# Side-chain changes in a minibinder against an Arthrobacter HPt domain protein

Target, an HPt domain-containing protein from Arthrobacter: MTVTMLPLVCTATLHSLEESLDGEQALCRSFVCRYVDMWPQRFNRICDAVTTGQKDDAMDAALSLRSSSMMVGAARLGELATDLIRSLEGGCPGAAAKTLPALQLCGNQTAYHLKTSYVNAA

Starting minibinder, 63 residues: MESEEIEEAFERFLERISEHVSPRVIRELRLAFSYFREVIRESGSPNAATFSLRVVEFFLRQL

Structure prediction before any mutation:
């Protein structure tokens, strides 16, 4: 299905993460807080690797983004990372570069949402 | 010491699933394990290594 049908954040996933951490809400909050704080630097690494043709570095960064996004329930951003991974695997550098504006917008929105609705809502 | 035991447990976990997932997924799990150990360790949790493995297993269930 299309990425635009996914929520920015799936709250059920956050609750499941808390359960995986034995209900340690402070640990879970720290985990999400680190995710939010790392987003600008993470995007810059992706953008640099994609635009300079560093395919392996781009793949590592995209895989790291996808895994961390899925853990915090960032469903839309995670699906965009999946699309980026597929573009990189297919050897389509132009397609990968075309995903970057949407990735940036979605990641900015996701980070803001997690910060205001989960991290700061203690 | 406990950290070394968890790293060995993670490697055995990867060996068990290696026939069921692609090399790309294995690479992703290694990146995730390394990243999440760092985050959890910085939180000061005494169970950081154990929680790191749980978070990777949780991630695999999402795939």

The site on the target is mostly helical. It has a nonpolar surface formed by Leu17, Leu21, Leu27, Phe31, Leu63, Met70 and Met71, accompanied by the basic residues Arg34 and Arg66 and the acidic residues Asp60 and Glu89. A target loop adds the acidic Asp22 and Glu24. The binder meets this site mainly with its second and third helices.

All structures and effects on binding described here come from computation, not from experiment. Each mutant is made from, and compared with, the best design so far, called the template.

## 1. F59Y

Taken on its own, F59Y appears to favor binding in the prediction. Phe59, in the binder's third helix, lies against target Ser67, Met70 and Met71. Tyrosine keeps the ring and these contacts, and its hydroxyl adds a hydrogen bond to target Arg66. Some packing disappears elsewhere, between binder Phe58 and target Leu17 and between the binder's last two residues and target Met70. A ring with a polar tip plausibly suits a spot where methionines adjoin an arginine. This mutant becomes the template.

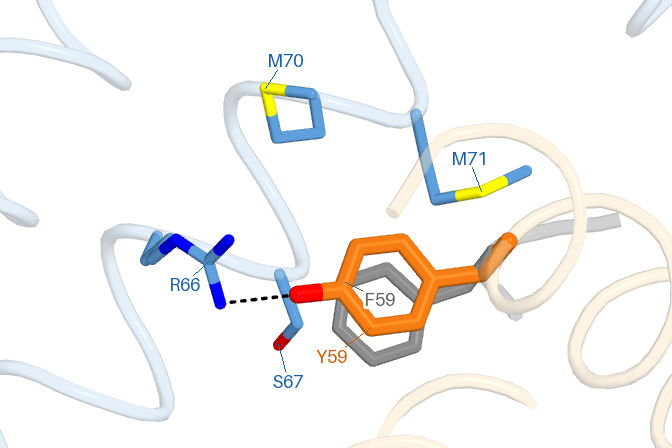
F59Y beside target Arg66, Ser67, Met70 and Met71, with the old side chain in gray, the new one in orange and target residues in blue. Each close-up shows one of several predicted models, with close polar atoms joined by dashes; the description keeps to bonds found in a majority of the models.

## 2. F58L

The F58L mutant is predicted to lose much of its affinity for the target. In the template, binder Phe58 rests on target Ser16 and Met71. With leucine, the binder has no reliable modelled placement, so there are no new contacts to interpret. Leucine is also hydrophobic, which suggests that this position needs the size or flat face of the ring. Phe58 stays.

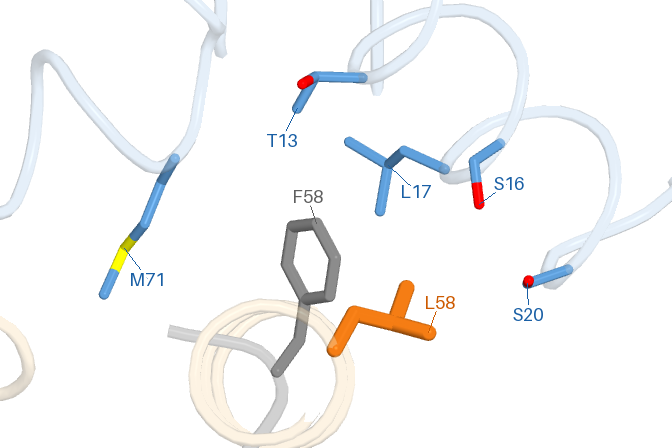
F58L with target Thr13, Ser16, Leu17, Ser20 and Met71.

## 3. V39E

In essence, V39E pushes predicted binding downward. Val39, in the binder's second helix, packs against target Phe31 and Arg34. Glutamate still touches both, forms a salt bridge with Arg34, and makes hydrogen bonds to target Ser30 and the backbone of Phe31. Meanwhile, binder Leu31 loses contact with target Asp60, and binder Tyr59 loses its hydrogen bond. The cost of stripping water from a carboxylate beside a nonpolar ring may outweigh the new polar contacts. The template keeps valine.

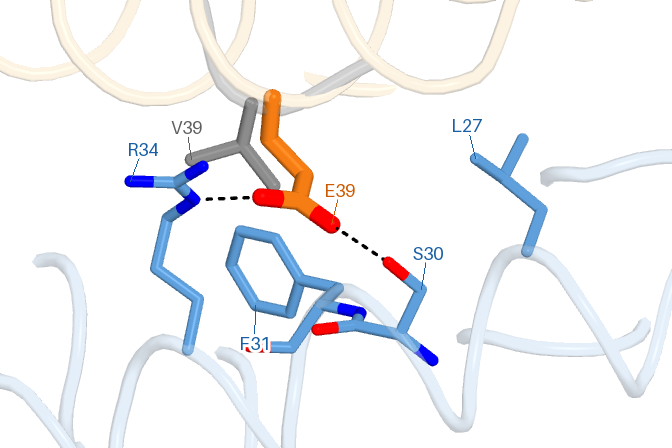
V39E with target Leu27, Ser30, Phe31 and Arg34.

## 4. R24H/S45Y

Taken as a pair, R24H/S45Y appears to disfavor binding in the model. Binder Arg24 packs on target Leu63 and forms a salt bridge with target Glu89, although it sits near the like charge of target Arg66. Histidine avoids that repulsion and touches target Met59, but it leaves Leu63 and has a hydrogen bond to Glu89 in place of the salt bridge.

Ser45, in a binder loop, only grazes target Leu27, whereas tyrosine packs there and hydrogen-bonds to target Glu24. Binder Arg54 and Tyr59 also lose hydrogen bonds. The missing salt bridge could explain the decline, but the two mutations cannot be judged separately. Neither is kept.

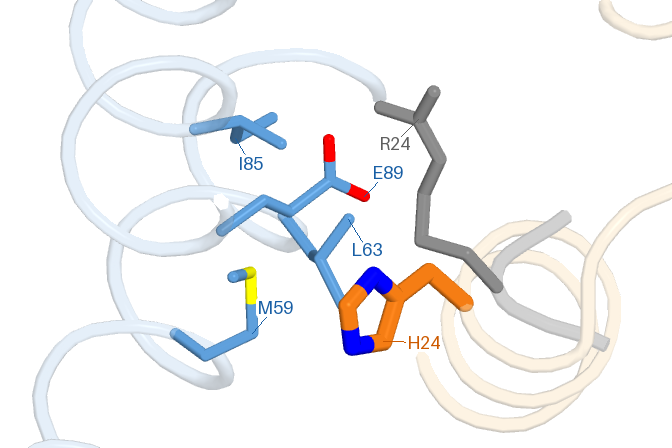
The R24H mutation with target Met59, Leu63, Ile85 and Glu89.

## 5. E42K

The E42K mutant is expected to lose affinity for the target. Glu42, in the binder's second helix, forms a salt bridge with target Arg34, and lysine puts a positive charge beside that same arginine. The hydrogen bonds from binder Arg54 to target Ser20 and from binder Tyr59 to target Arg66 also disappear. Turning attraction into repulsion is the simplest explanation, and Glu42 is retained.

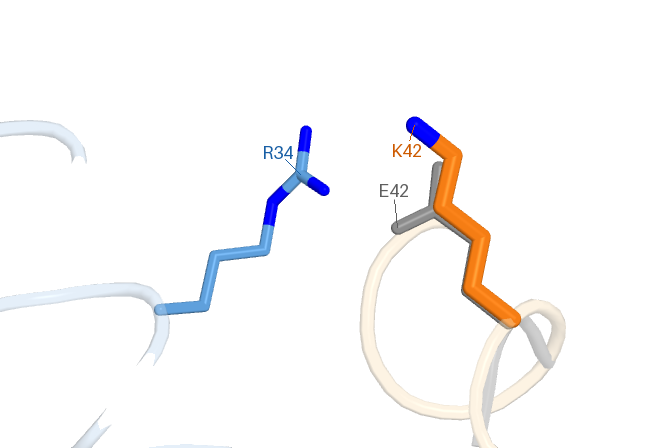
E42K next to target Arg34.

## 6. R54K/L63E

Overall, R54K/L63E pushes predicted binding sharply downward. Arg54, in the binder's third helix, forms a salt bridge with target Asp22, packs on target Ser20 and hydrogen-bonds to its backbone. Binder Leu63, at the end of the chain, just brushes target Arg66. The mutant yields no dependable model of the complex. Lysine preserves the charge but lacks arginine's broad hydrogen-bonding group, while glutamate adds a charge at the terminus. Either or both could be responsible, and the template is unchanged.

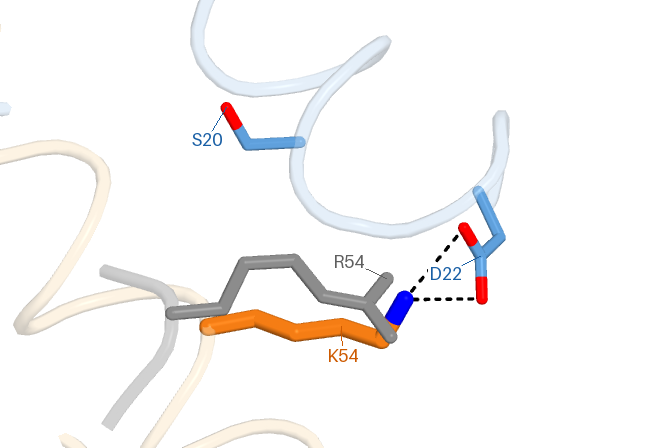
The R54K mutation with target Ser20 and Asp22.

## 7. R54N

By itself, R54N appears to disfavor binding in the calculation. Asparagine keeps the packing and backbone hydrogen bond with target Ser20, but this short, neutral side chain cannot form the salt bridge with target Asp22. Elsewhere, binder Phe36 shifts from target Met71 to Leu21, and binder Tyr35 gains contact with target Phe31. Since the Ser20 contacts survive, the charge pair is probably an important part of what arginine contributes. Arg54 stays.

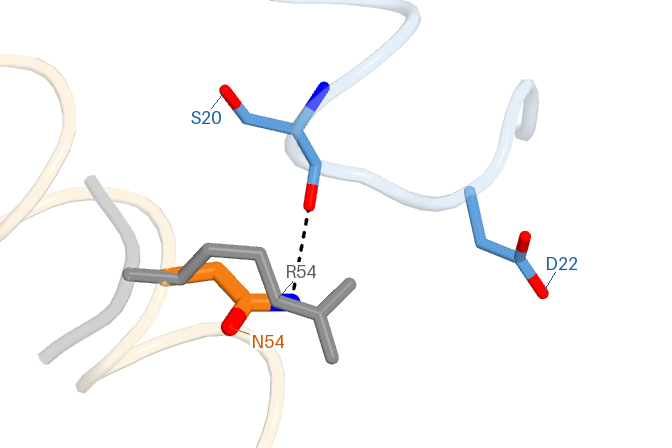
R54N with target Ser20 and Asp22.

## 8. F51E

The F51E mutant is predicted to suffer a large loss of affinity. Phe51, in the binder's third helix, lies against target Leu21, Asp22 and Leu27. With glutamate, the binder can no longer be placed with confidence. The mutation removes a nonpolar ring and brings a negative charge toward the target loop bearing Asp22 and Glu24, so lost packing and repulsion may act together. It is not carried forward.

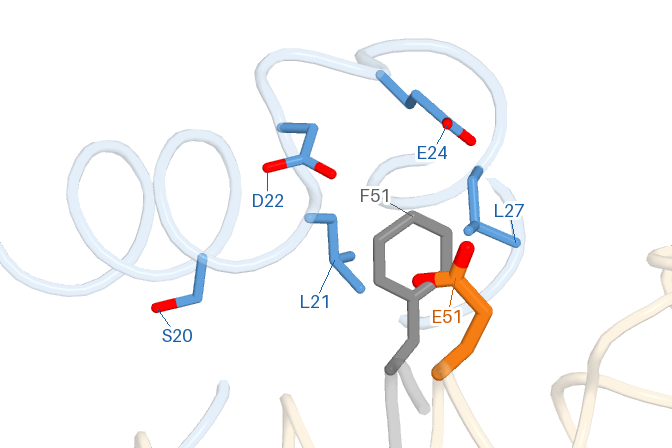
F51E with target Ser20, Leu21, Asp22, Glu24 and Leu27.

## 9. F36L

Put simply, F36L pushes predicted binding upward. Phe36, in the binder's second helix, packs on target Phe31 and Met71, and leucine keeps both partners. Binder Tyr35 now also reaches target Phe31, and binder Phe58 regains target Leu17. The smaller side chain may let its neighbors settle more closely onto the nonpolar surface. Binder Tyr59 loses its hydrogen bond to target Arg66, so that bond is apparently dispensable. The template now carries F36L/F59Y.

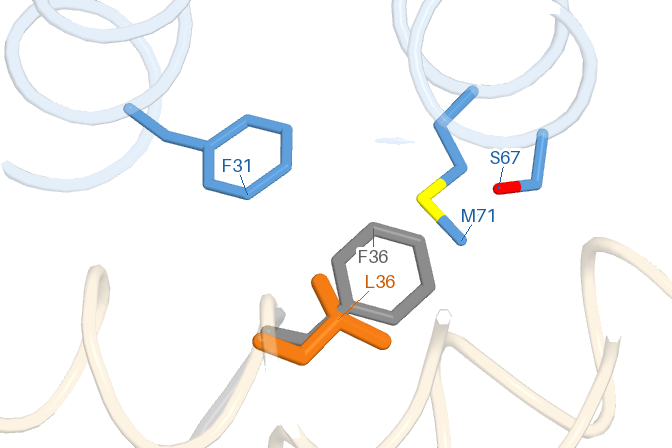
F36L with target Phe31, Ser67 and Met71.

## 10. L36F/R54S

Taken together, L36F/R54S appears to disfavor binding strongly in the prediction. The restored binder Phe36 packs on target Leu21 and Phe31 but misses Met71, which leucine touches. Binder Ser54 scarcely reaches target Ser20 and has no salt bridge with target Asp22. Binder Leu31 also loses target Asp60. The mutant undoes a favorable mutation and removes a charge pair whose loss accompanied the decline with R54N, so both changes probably contribute, in unknown proportions. Leu36 and Arg54 remain.

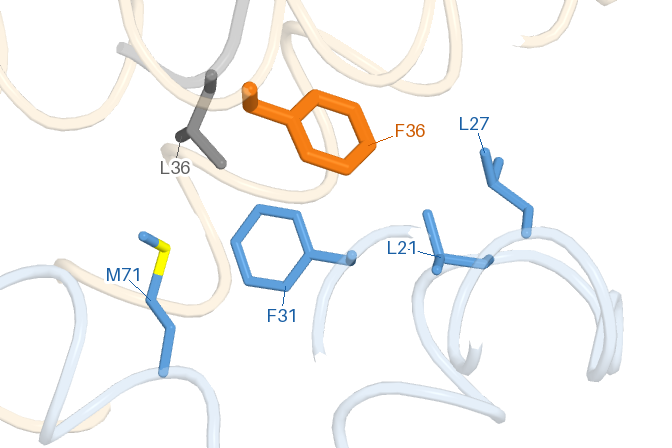
The L36F mutation with target Leu21, Leu27, Phe31 and Met71.

## 11. F51N

The F51N mutant is expected to lose affinity for the target. In the current template, binder Phe51 packs on target Leu21 and Leu27. Asparagine keeps only Leu21, which binder Val55 now touches as well. The neutral amide seems to surrender nonpolar contact without offering a strong interaction in return, though it avoids the repulsion proposed for glutamate. The template is unchanged.

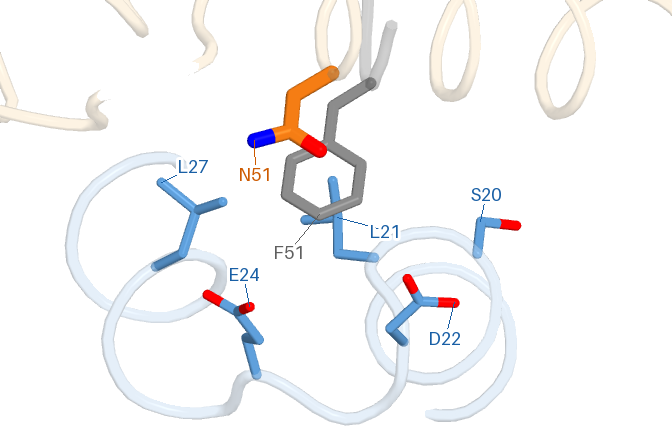
F51N with target Ser20, Leu21, Asp22, Glu24 and Leu27.

## 12. E28Q

In short, E28Q pushes predicted binding far downward. Glu28, in the binder's second helix, packs on target Leu63 and Ser67 and forms a salt bridge with target Arg66. The glutamine mutant has no trustworthy modelled position on the target. Because glutamine has nearly the same size and shape as glutamate, the comparison points to the negative charge as the feature that matters. Glu28 stays.

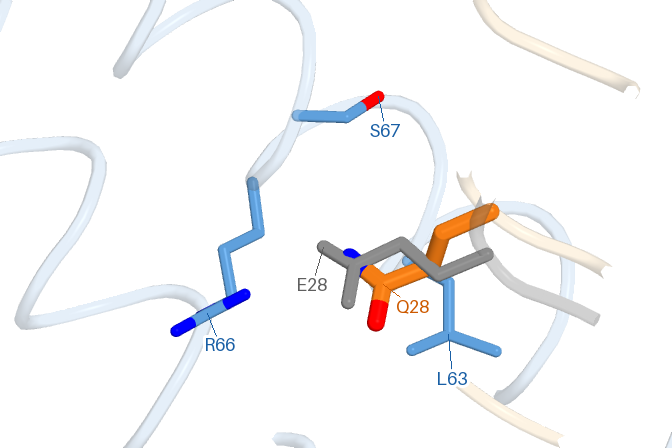
E28Q with target Leu63, Arg66 and Ser67.

## 13. F51K

Considered alone, F51K appears to favor binding in the model. Lysine gives up the ring's packing on target Leu21 and Leu27 and instead forms a salt bridge with target Glu24, while binder Val55 picks up Leu21. Asparagine produces the same Val55 contact without a predicted gain, so the charge is the likelier cause. Beside this acidic loop, lysine fares better than phenylalanine, asparagine worse and glutamate far worse. F51K joins the template.

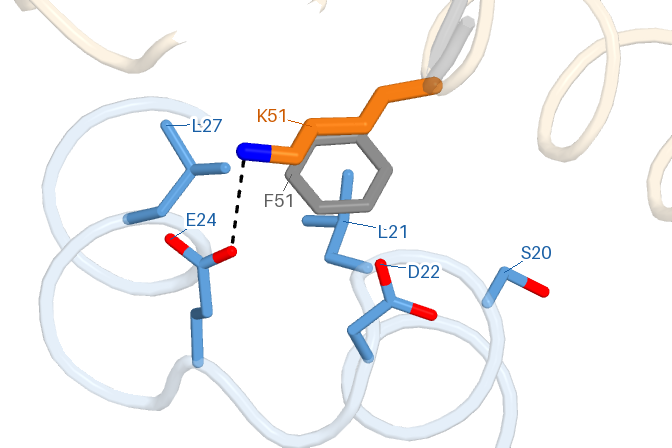
F51K with target Ser20, Leu21, Asp22, Glu24 and Leu27.

## 14. E28P

The E28P mutant is predicted to lose a great deal of affinity. Proline makes only glancing contact with target Leu63, Arg66 and Ser67, and the salt bridge is gone. Nearby, binder Arg27 loses target Asp56 and Met59, and binder Leu31 loses target Asp60, although binder Ala32 and Tyr35 gain contacts. Proline lacks the backbone hydrogen that a helix uses for hydrogen bonding, so distortion may add to the loss of charge. The template keeps Glu28.

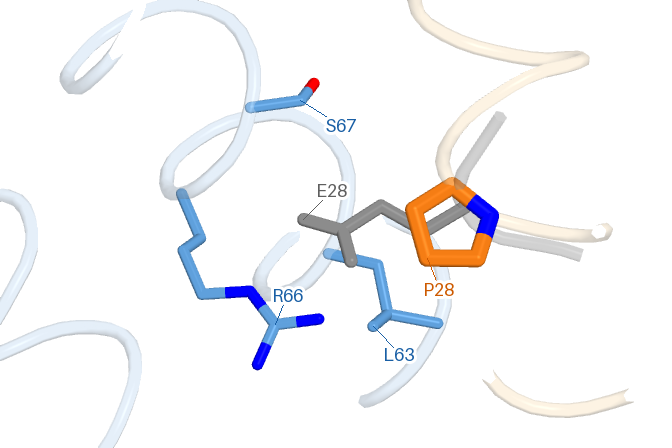
E28P with target Leu63, Arg66 and Ser67.

## 15. Q62W

In effect, Q62W pushes predicted binding downward. Gln62, at the end of the binder's third helix, packs on target Met70 and hydrogen-bonds to its backbone. Tryptophan makes no consistent contact with the target. Its large ring offers more surface in principle, but it apparently finds no place here and forfeits the slimmer amide's interactions. Gln62 is retained.

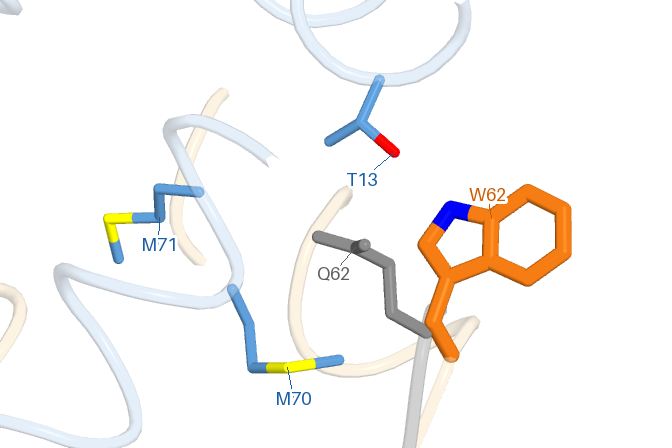
Q62W with target Thr13, Met70 and Met71.

## 16. E28W

Taken on its own, E28W appears to disfavor binding strongly in the calculation. Tryptophan cannot replace glutamate's salt bridge with target Arg66, and no reliable bound arrangement emerges. Its bulk may also crowd target Leu63 and Ser67. Glutamine, proline and tryptophan differ widely in shape, yet all lack the negative charge and all fare far worse, which supports a central role for the charge pair. Glu28 again stays.

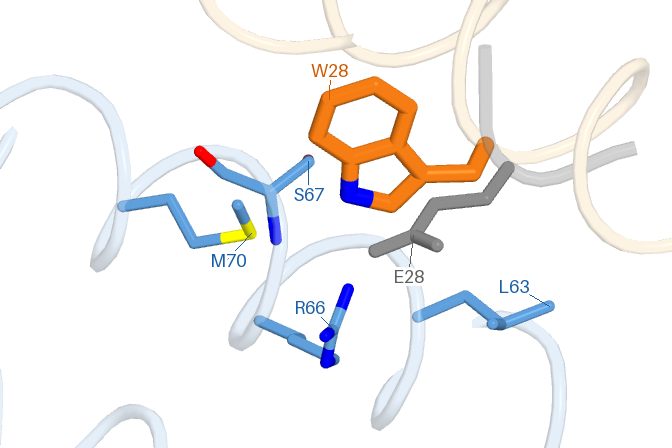
E28W with target Leu63, Arg66, Ser67 and Met70.

## 17. K51A

The K51A mutant is expected to lose affinity for the target. Alanine removes the salt bridge with target Glu24 and only skims target Leu21. This suggests that lysine's advantage comes from a contact of its own, beyond any room made by removing the phenylalanine ring. Lys51 remains in the template.

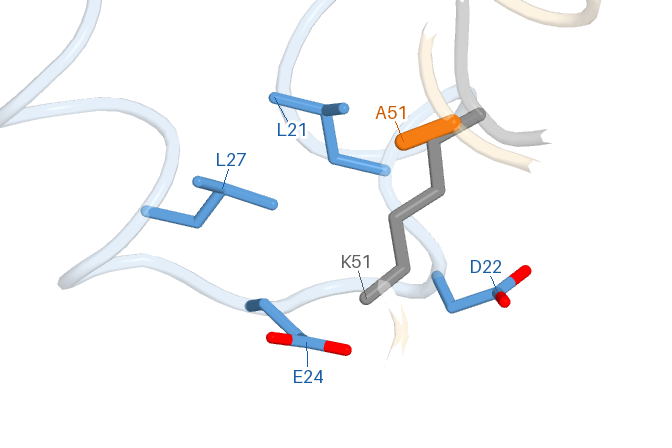
K51A with target Leu21, Asp22, Glu24 and Leu27.

## 18. I40L/T50R

On balance, I40L/T50R pushes predicted binding upward. Ile40, in the binder's second helix, packs on target Leu27, and leucine, which branches farther from the backbone, reaches target Leu21 as well. Thr50, in the binder's third helix, has no persistent target contact, whereas arginine forms a salt bridge with target Asp22. Binder Lys51 also gains packing on target Leu27. Both mutations suit their surroundings chemically, but neither is tested alone, so the gain belongs to the pair. Both enter the template.

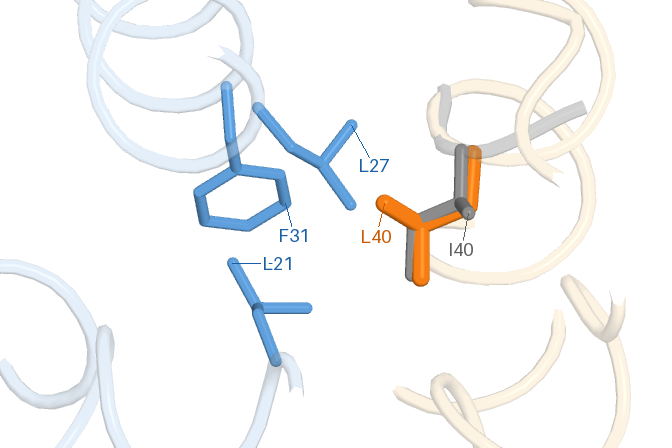
The I40L mutation with target Leu21, Leu27 and Phe31.

## The resulting design

The best design overall carries F36L/I40L/T50R/F51K/F59Y. It is predicted to bind far better than the starting design, and its interface is modelled with confidence.

Final sequence: MESEEIEEAFERFLERISEHVSPRVIRELRLAFSYLREVLRESGSPNAARKSLRVVEFYLRQL

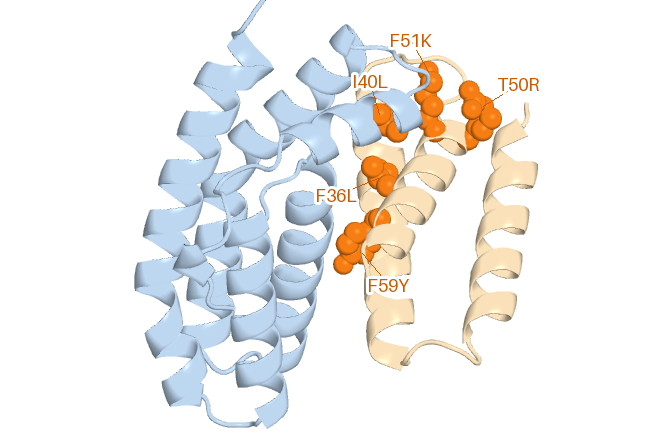
The final complex, with the target in pale blue, the binder in pale orange and the side chains that differ from the start as orange spheres.

## What this target wants from a binder

The predictions favor nonpolar side chains of the appropriate shape over the target's hydrophobic surface. Binder Leu36 and Val39 cover target Phe31, and binder Leu40, introduced together with Arg50, covers target Leu21 and Leu27. Binder Phe58 and Tyr59 supply rings around target Met71, while binder Gln62 meets the backbone of target Met70.

Around this packing, the predictions favor complementary charges. Binder positions 28 and 42 call for glutamate, facing target Arg66 and Arg34, with position 28 especially sensitive. The target's Asp22 and Glu24 are best met by a basic cluster, here binder Arg50, Lys51 and Arg54. Binder Arg24 and Arg27 pair with target Glu89 and Asp60 throughout the starting and final models, though neither is tested alone.

The changes to avoid, by the same predictions, are removing the charge at binder position 28 or 54, reversing it at 42, and placing an acid at 39 or 51. Leucine at 58 and tryptophan at 62 are also disfavored. An added salt bridge looks most useful at the target's acidic loop, and it may not repay the cost of setting a charge against the nonpolar surface.